# Mutational analysis of a minibinder against an MSMEG_0570 family protein

The target was an MSMEG_0570 family nitrogen starvation response protein from Burkholderiales, or possibly one domain of it.

Target sequence: MPVTHFRVRWPDGEEADCYSPSSVVTGFFTPGEAYALADFVARSREALGLASERVRAKYGYACSAAMDQLAQIEDRAGRFGDVPEAAVTVIGFR

Starting binder sequence: HESEEERRERRERRQAEEDGRLIRRLMGNEEALIPFLGMLMDTMEADRIVRILKSAGLSPENIRKVFFLMRSHLARENPALYEEVRRLFYAQ

In silico complex, binder last:
Amino acid sequence: MPVTHFRVRWPDGEEADCYSPSSVVTGFFTPGEAYALADFVARSREALGLASERVRAKYGYACSAAMDQLAQIEDRAGRFGDVPEAAVTVIGFR
Amino acid sequence: HESEEERRERRERRQAEEDGRLIRRLMGNEEALIPFLGMLMDTMEADRIVRILKSAGLSPENIRKVFFLMRSHLARENPALYEEVRRLFYAQ
């Protein structure tokens, strides 16, 4: 299950690379598409949770790096709670 | 005034401390420890693995045991990663 990064642009224009331990994340986003902030977080939670479950199935442990990435996403998203119509663009995968 | 890089570093440090405590608790249980080390090697880069091992606070005897388990059970599929982890761990 190859490590995959998804590059995003946050509502303030800053770009970040988000880590996933698995390519399952590619099924949750379309490159170039903007997502409402809450939708982006919900998709990220589902994708990283699924990726972590695949690691758990193989090793018996949840992937701590995936949970750390989800926490980073949730924390950063929280800073845009008062931005009307905040959106996150998923630029692509690598 | 904490930058995004500083926030990321703080979270990674906290996660490394949690994983390090787990390694320390598993030292007496190779059946559980080996797959956990395998998960780290399969999902993380060398510098993150080293941070976890340092955070575990293992005795010199116990860190040698961890590296032995990594080498004998896990390193064949990624020997470059094993060597880099070992190198970085002892460089500090």

All structures and binding effects described here were predicted by computation, and none was measured experimentally.

## 1. Positions 4, 12, 15 and 22

The first mutant combined E to I at position 4, E to Q at 12, Q to E at 15 and L to I at 22, all in the binder's first helix. Its predicted recognition of the target was far poorer, and it could not be placed reliably in a complex. In the parent sequence, E4 formed salt bridges with target R76 and R79, which isoleucine cannot do. Binder E12 lay near target D68, Q15 touched target S64, and L22 rested against target Y61. No single mutation could be blamed, and the parent sequence was kept.

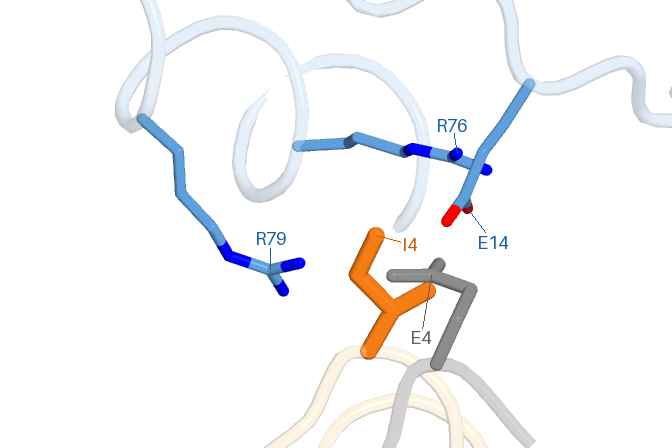
E to I at position 4, overlaid on the parent pose near target E14, R76 and R79, with the old side chain gray, the new one orange and target residues blue. Each close-up shows one of several predicted models, with close polar atoms joined by dashes; some don't hold up in repeat predictions, and the text doesn't count them.

## 2. Position 48

According to the model, R to N at position 48 probably impaired recognition severely. From the third helix, binder R48 had lain against target A65 and formed a salt bridge with target D68. Asparagine is shorter and uncharged, so lost reach and charge plausibly explained why no dependable complex emerged. Arginine was retained.

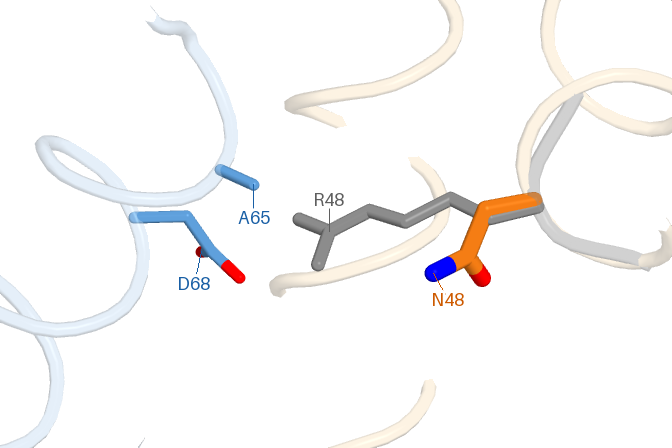
R to N at position 48, overlaid on the parent pose beside target A65 and D68.

## 3. Position 15

With Q to Y at position 15, predicted binding rose sharply. Glutamine in this first-helix position had touched target S64, whereas tyrosine lay against target M67 and D68. Its broad ring probably covered this helical surface better, particularly the nonpolar methionine. Elsewhere, binder R7 gained contact with target D75, while binder R11 and P35 drew away from target Q72 and Y61, respectively. This mutant became the parent sequence.

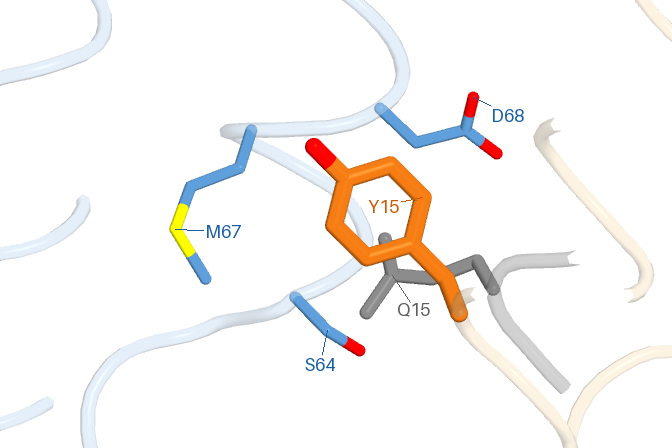
Q to Y at position 15, with target S64, M67 and D68.

## 4. Positions 11, 15, 43 and 44

In the mutant carrying R to F at position 11, Y to I at 15, T to Y at 43 and M to W at 44, predicted recognition was much poorer. Binder R11 had touched target A71, and Y15 had covered target M67 and D68. At the end of the second helix, binder T43 had made a backbone hydrogen bond with target Y19 and nestled against target P21 and V55, while the loop residue M44 met target A65. Large rings at 43 and 44 may have crowded this region, but there was no reliable complex in which to check. The mutant was discarded.

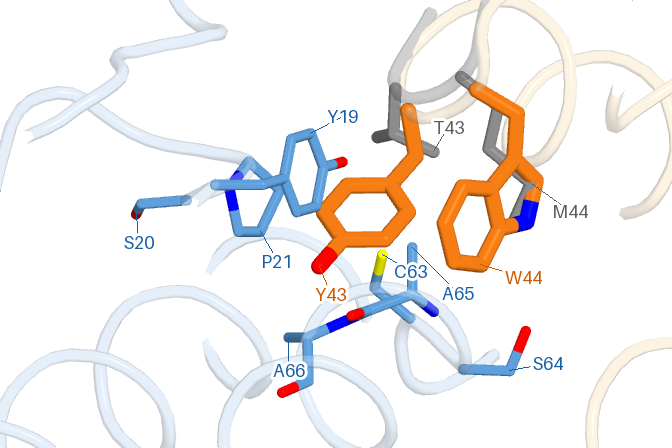
T to Y at position 43 and M to W at 44, overlaid on the parent pose near target Y19, S20, P21 and C63 to A66.

## 5. Position 11

The model indicated that R to F at position 11 alone probably weakened recognition greatly, and its placement of the binder was uncertain. The contact of binder R11 with target A71 hardly explained so large an effect. However, target D68 and D75 lay nearby, so a flexible, positive side chain probably suited the site better than a rigid, nonpolar ring. This mutation could have accounted for the previous result by itself, and it was not kept.

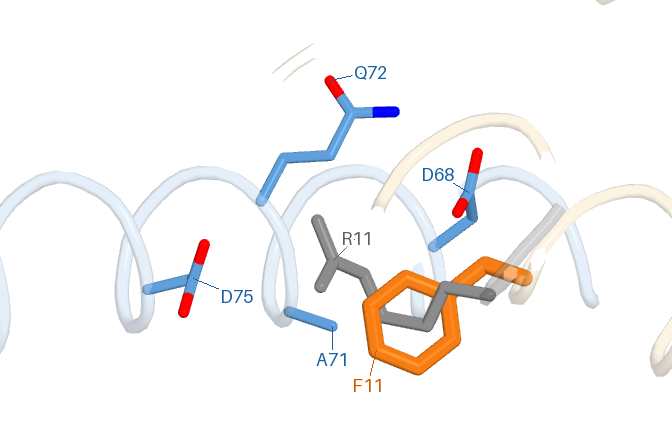
R to F at position 11, with target D68, A71, Q72 and D75.

## 6. Positions 4, 19, 32 and 36

For E to L at position 4, D to E at 19, A to P at 32 and F to Y at 36, predicted binding fell steeply. No trustworthy complex was obtained. Leucine removed a charge repulsion between binder E4 and target D75, but also the means of pairing with target R76 and R79. Binder D19 had hydrogen-bonded to target S64, while A32 and F36 in the second helix had held target Y61 through a backbone hydrogen bond and side-chain packing, respectively. Any of these changes might have contributed, and none was adopted.

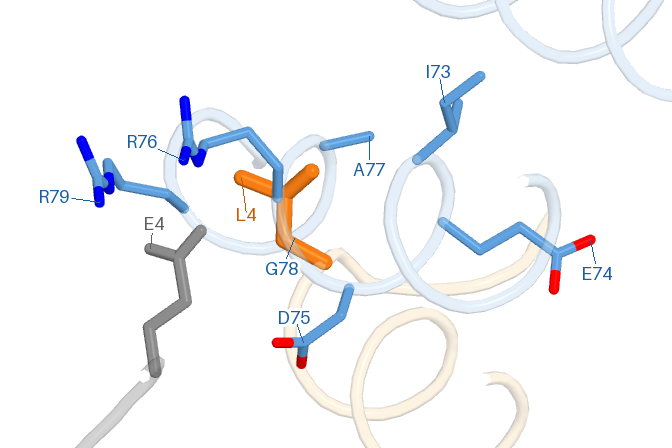
E to L at position 4, overlaid on the parent pose beside target I73 to R79.

## 7. Positions 7, 15, 42 and 44

In the mutant with R to S at position 7, Y to R at 15, D to P at 42 and M to F at 44, modelled recognition was far poorer, and the binding mode was unresolved. Binder R7 had paired with target D75, and D42 had formed a salt bridge with target K58 and a hydrogen bond with target Y59. Both charges were removed, and proline may also have distorted the second helix. The side chains facing target M67 and A65 changed too, so the cause remained open. The parent sequence stood.

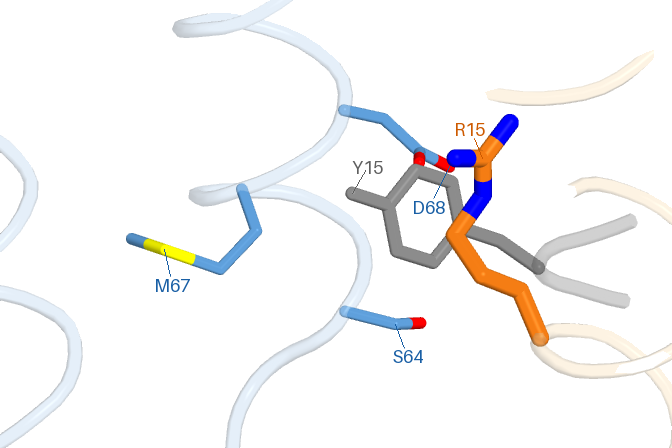
Y to R at position 15, with target S64, M67 and D68.

## 8. Positions 7, 22, 26 and 36

By prediction, R to Q at position 7, L to R at 22, L to F at 26 and F to L at 36 together probably impaired recognition severely. Binder L22, L26 and F36 had formed a hydrophobic cradle for target Y61. Adding a charge and reshaping its walls may have spoiled the fit, while glutamine could not replace the salt bridge from binder R7 to target D75. The mutant gave no credible complex and was set aside.

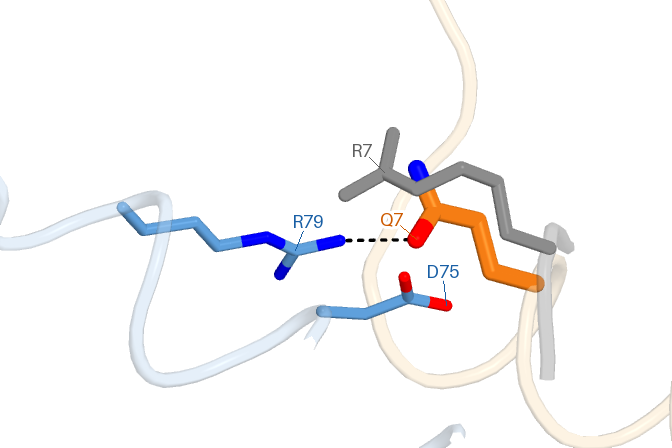
R to Q at position 7, with target D75 and R79.

## 9. Positions 8, 42, 44 and 45

With R to Y at position 8, D to E at 42, M to R at 44 and E to A at 45, predicted binding dropped greatly. Binder R8 had touched target Q72, and E45 had only grazed target H5. Glutamate at 42 kept the charge near target K58 and Y59 but lengthened the side chain, and arginine at 44 introduced a charge beside nonpolar target A65. Without a dependable structure, neither could be confirmed as the cause. None was carried forward.

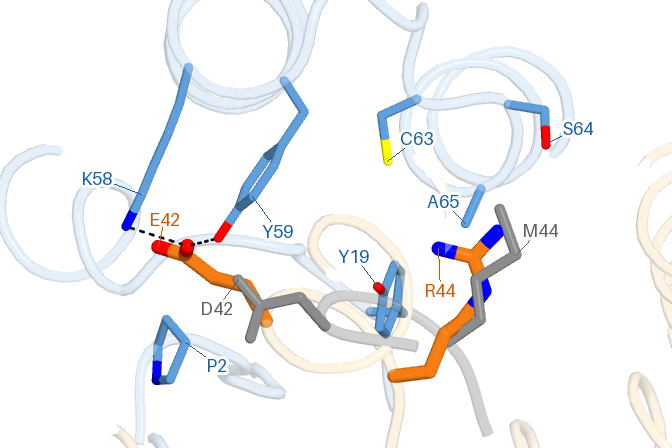
D to E at position 42 and M to R at 44, with target P2, Y19, K58, Y59 and C63 to A65.

## 10. Position 35

In the mutant with P to R at position 35, predicted recognition was essentially intact. Both side chains only brushed target Y59 and Y61, suggesting a peripheral site on the second helix. Binder R11 regained contact with target Q72, and binder D42 lost its salt bridge to target K58. With no net gain, proline was retained.

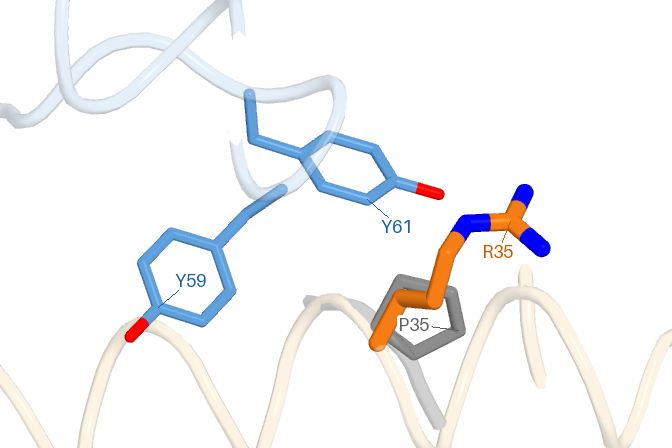
P to R at position 35, with target Y59 and Y61.

## 11. Positions 4, 12, 15 and 45

The model suggested that E to F at position 4, E to D at 12, Y to W at 15 and E to L at 45 probably harmed recognition greatly. The binder could not be positioned with confidence. Phenylalanine gave up the charge that paired with target R76 and R79, while aspartate kept a negative charge near target D68. Tryptophan may also have been too bulky against target M67, although this was not tested separately. The parent sequence was unchanged.

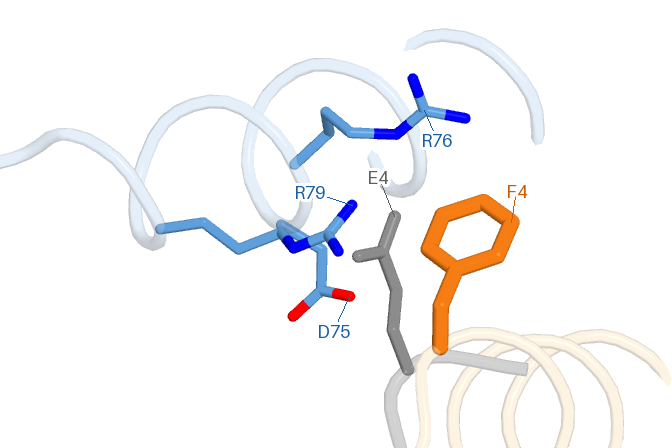
E to F at position 4, with target D75, R76 and R79.

## 12. Positions 12, 27, 38 and 82

For E to Q at position 12, M to F at 27, G to A at 38 and Y to F at 82, predicted binding went up. Binder E12 had faced the like charge of target D68, whereas neutral Q12 touched it and formed a hydrogen bond. In the second helix, binder G38 had scarcely reached target Y59, but A38 rested against it, and alanine also generally stabilizes helices. Positions 27 and 82 made no lasting target contact before or after. Binder R11 gained contact with target Q72, and the bridge from binder D42 to target K58 was lost.

Positions 12 and 38 offered the likeliest explanations, although neither was isolated. The glutamine had also appeared in the first mutant, whose predicted loss therefore probably arose from its other mutations. All four changes entered the parent sequence.

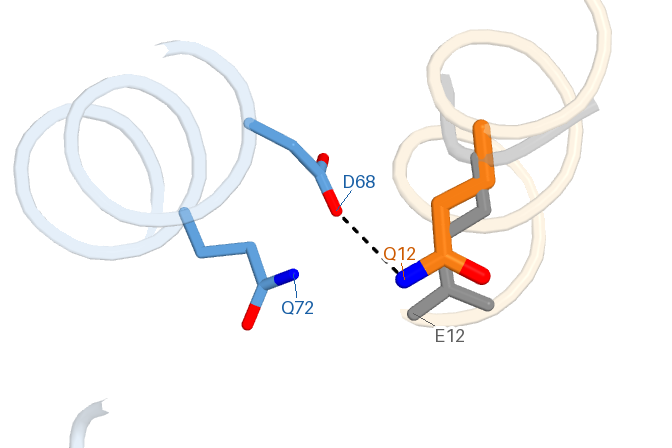
E to Q at position 12, with target D68 and Q72.

## 13. Positions 7, 32, 35 and 36

In the mutant combining R to M at position 7, A to L at 32, P to N at 35 and F to Y at 36, predicted recognition was much poorer. Binder M7 lost the salt bridge to target D75, although R11 took one up. Binder L32 lost the backbone hydrogen bond to target Y61, and M39 parted from target C63. Binder Y36 still met target Y61, and N35 gained a hydrogen bond to the backbone of target Y59, but these apparently did not compensate. The mutant was dropped.

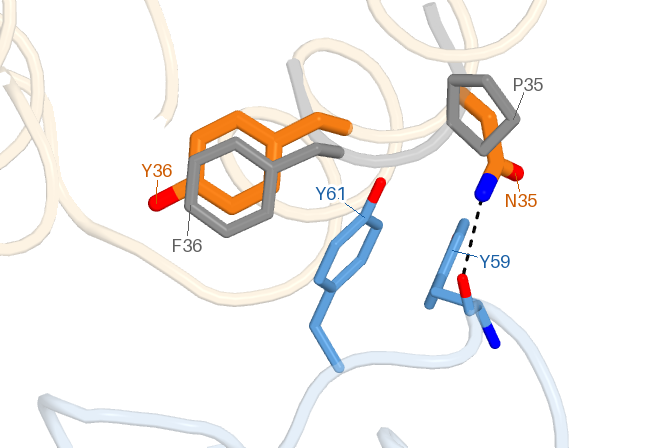
P to N at position 35 and F to Y at 36, with target Y59 and Y61.

## 14. Position 34

According to the model, I to E at position 34 probably left recognition intact. Neither residue at this second-helix site engaged the target, which may explain why a charge was tolerated. Binder Q12 lost its packing against target D68 without evident cost. The parent sequence was kept.

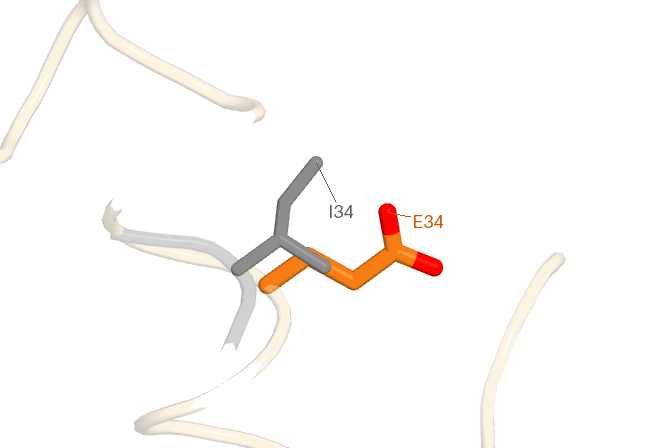
I to E at position 34, with no target residue close enough to be drawn.

## 15. Positions 23, 26, 35 and 48

With I to L at position 23, L to A at 26, P to A at 35 and R to S at 48, predicted binding declined sharply. Binder S48 reached neither target A65 nor D68, consistent with the cost of shortening this side chain in the second mutant. Binder A26 only skimmed target Y61, L22 lost contact with that ring, and M39 separated from target C63. Position 23 stayed off the interface and position 35 at its edge. The loss probably reflected several weakened contacts, and the mutant was rejected.

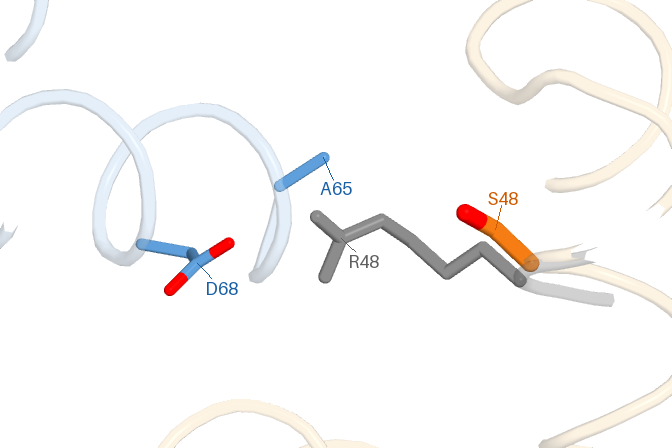
R to S at position 48, with target A65 and D68.

## 16. Position 23

In the mutant with I to F at position 23, predicted recognition was poorer. Neither side chain contacted the target, so direct interactions did not explain the result. The larger ring may have shifted the binder's own helices, since binder M39 lost contact with target C63 and Q12 no longer lay against target D68. Isoleucine was retained.

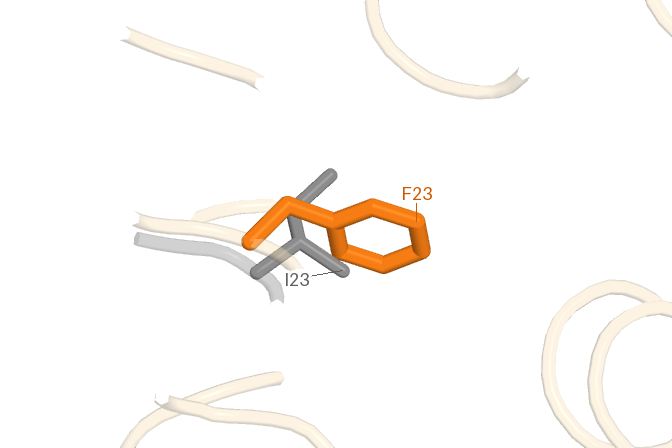
I to F at position 23, with no target residue close enough to be drawn.

## 17. Position 39

The model indicated that M to A at position 39 probably impaired recognition severely. From the second helix, binder M39 had spanned target V55, Y59 and C63, whereas alanine reached only Y59. The truncation probably left a hydrophobic hollow unfilled. Binder R7 also lost its packing against target D75, and the mutation was not adopted.

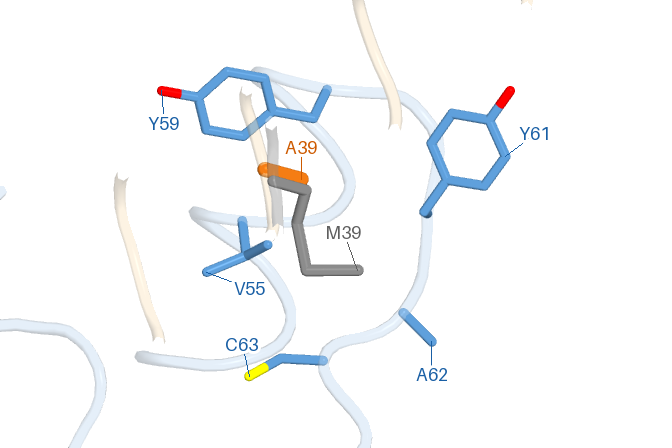
M to A at position 39, with target V55, Y59, Y61, A62 and C63.

## The final design and the target's preferences

The best design was the twelfth mutant, which had a confidently modelled interface and far better predicted binding than the starting binder. It carried Q to Y at position 15, together with E to Q at 12, M to F at 27, G to A at 38 and Y to F at 82.

Final binder sequence: HESEEERRERRQRRYAEEDGRLIRRLFGNEEALIPFLAMLMDTMEADRIVRILKSAGLSPENIRKVFFLMRSHLARENPALFEEVRRLFYAQ

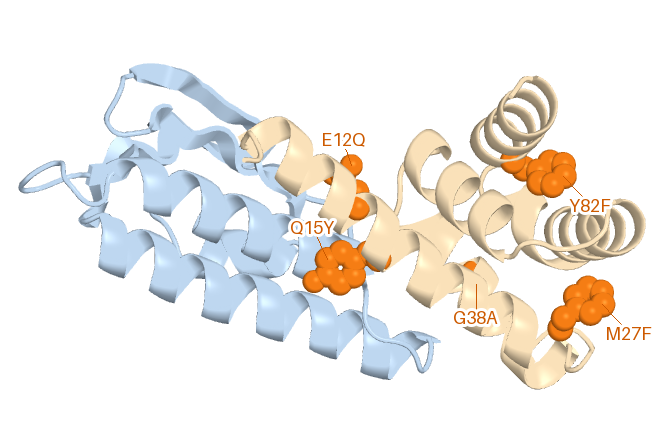
The final complex, with the target pale blue, the binder pale orange and the side chains that differ from the start as orange spheres.

Single mutations gave the firmest evidence. The predictions favored a binder with tyrosine at 15 over target M67 and D68, and a long hydrophobic side chain at 39 against target V55, Y59 and C63. They also favored arginine at 11 and 48, both of which paired with target D68 in the final model.

Other preferences rested on modelled contacts and combined mutations. Binder E4 and R7 complemented the charges of target R76, R79 and D75, while neutral Q12 suited target D68. Binder L22, L26, A32 and F36 enclosed target Y61, A38 and D42 met target Y59, and D19, T43 and M44 engaged target S64, Y19 and A65, respectively.

Binder positions 34 and 35 each tolerated a charged replacement. The predictions argued against shortening binder residues 39 or 48, placing phenylalanine at 11 or 23 and, less certainly, keeping an acidic side chain beside target D68.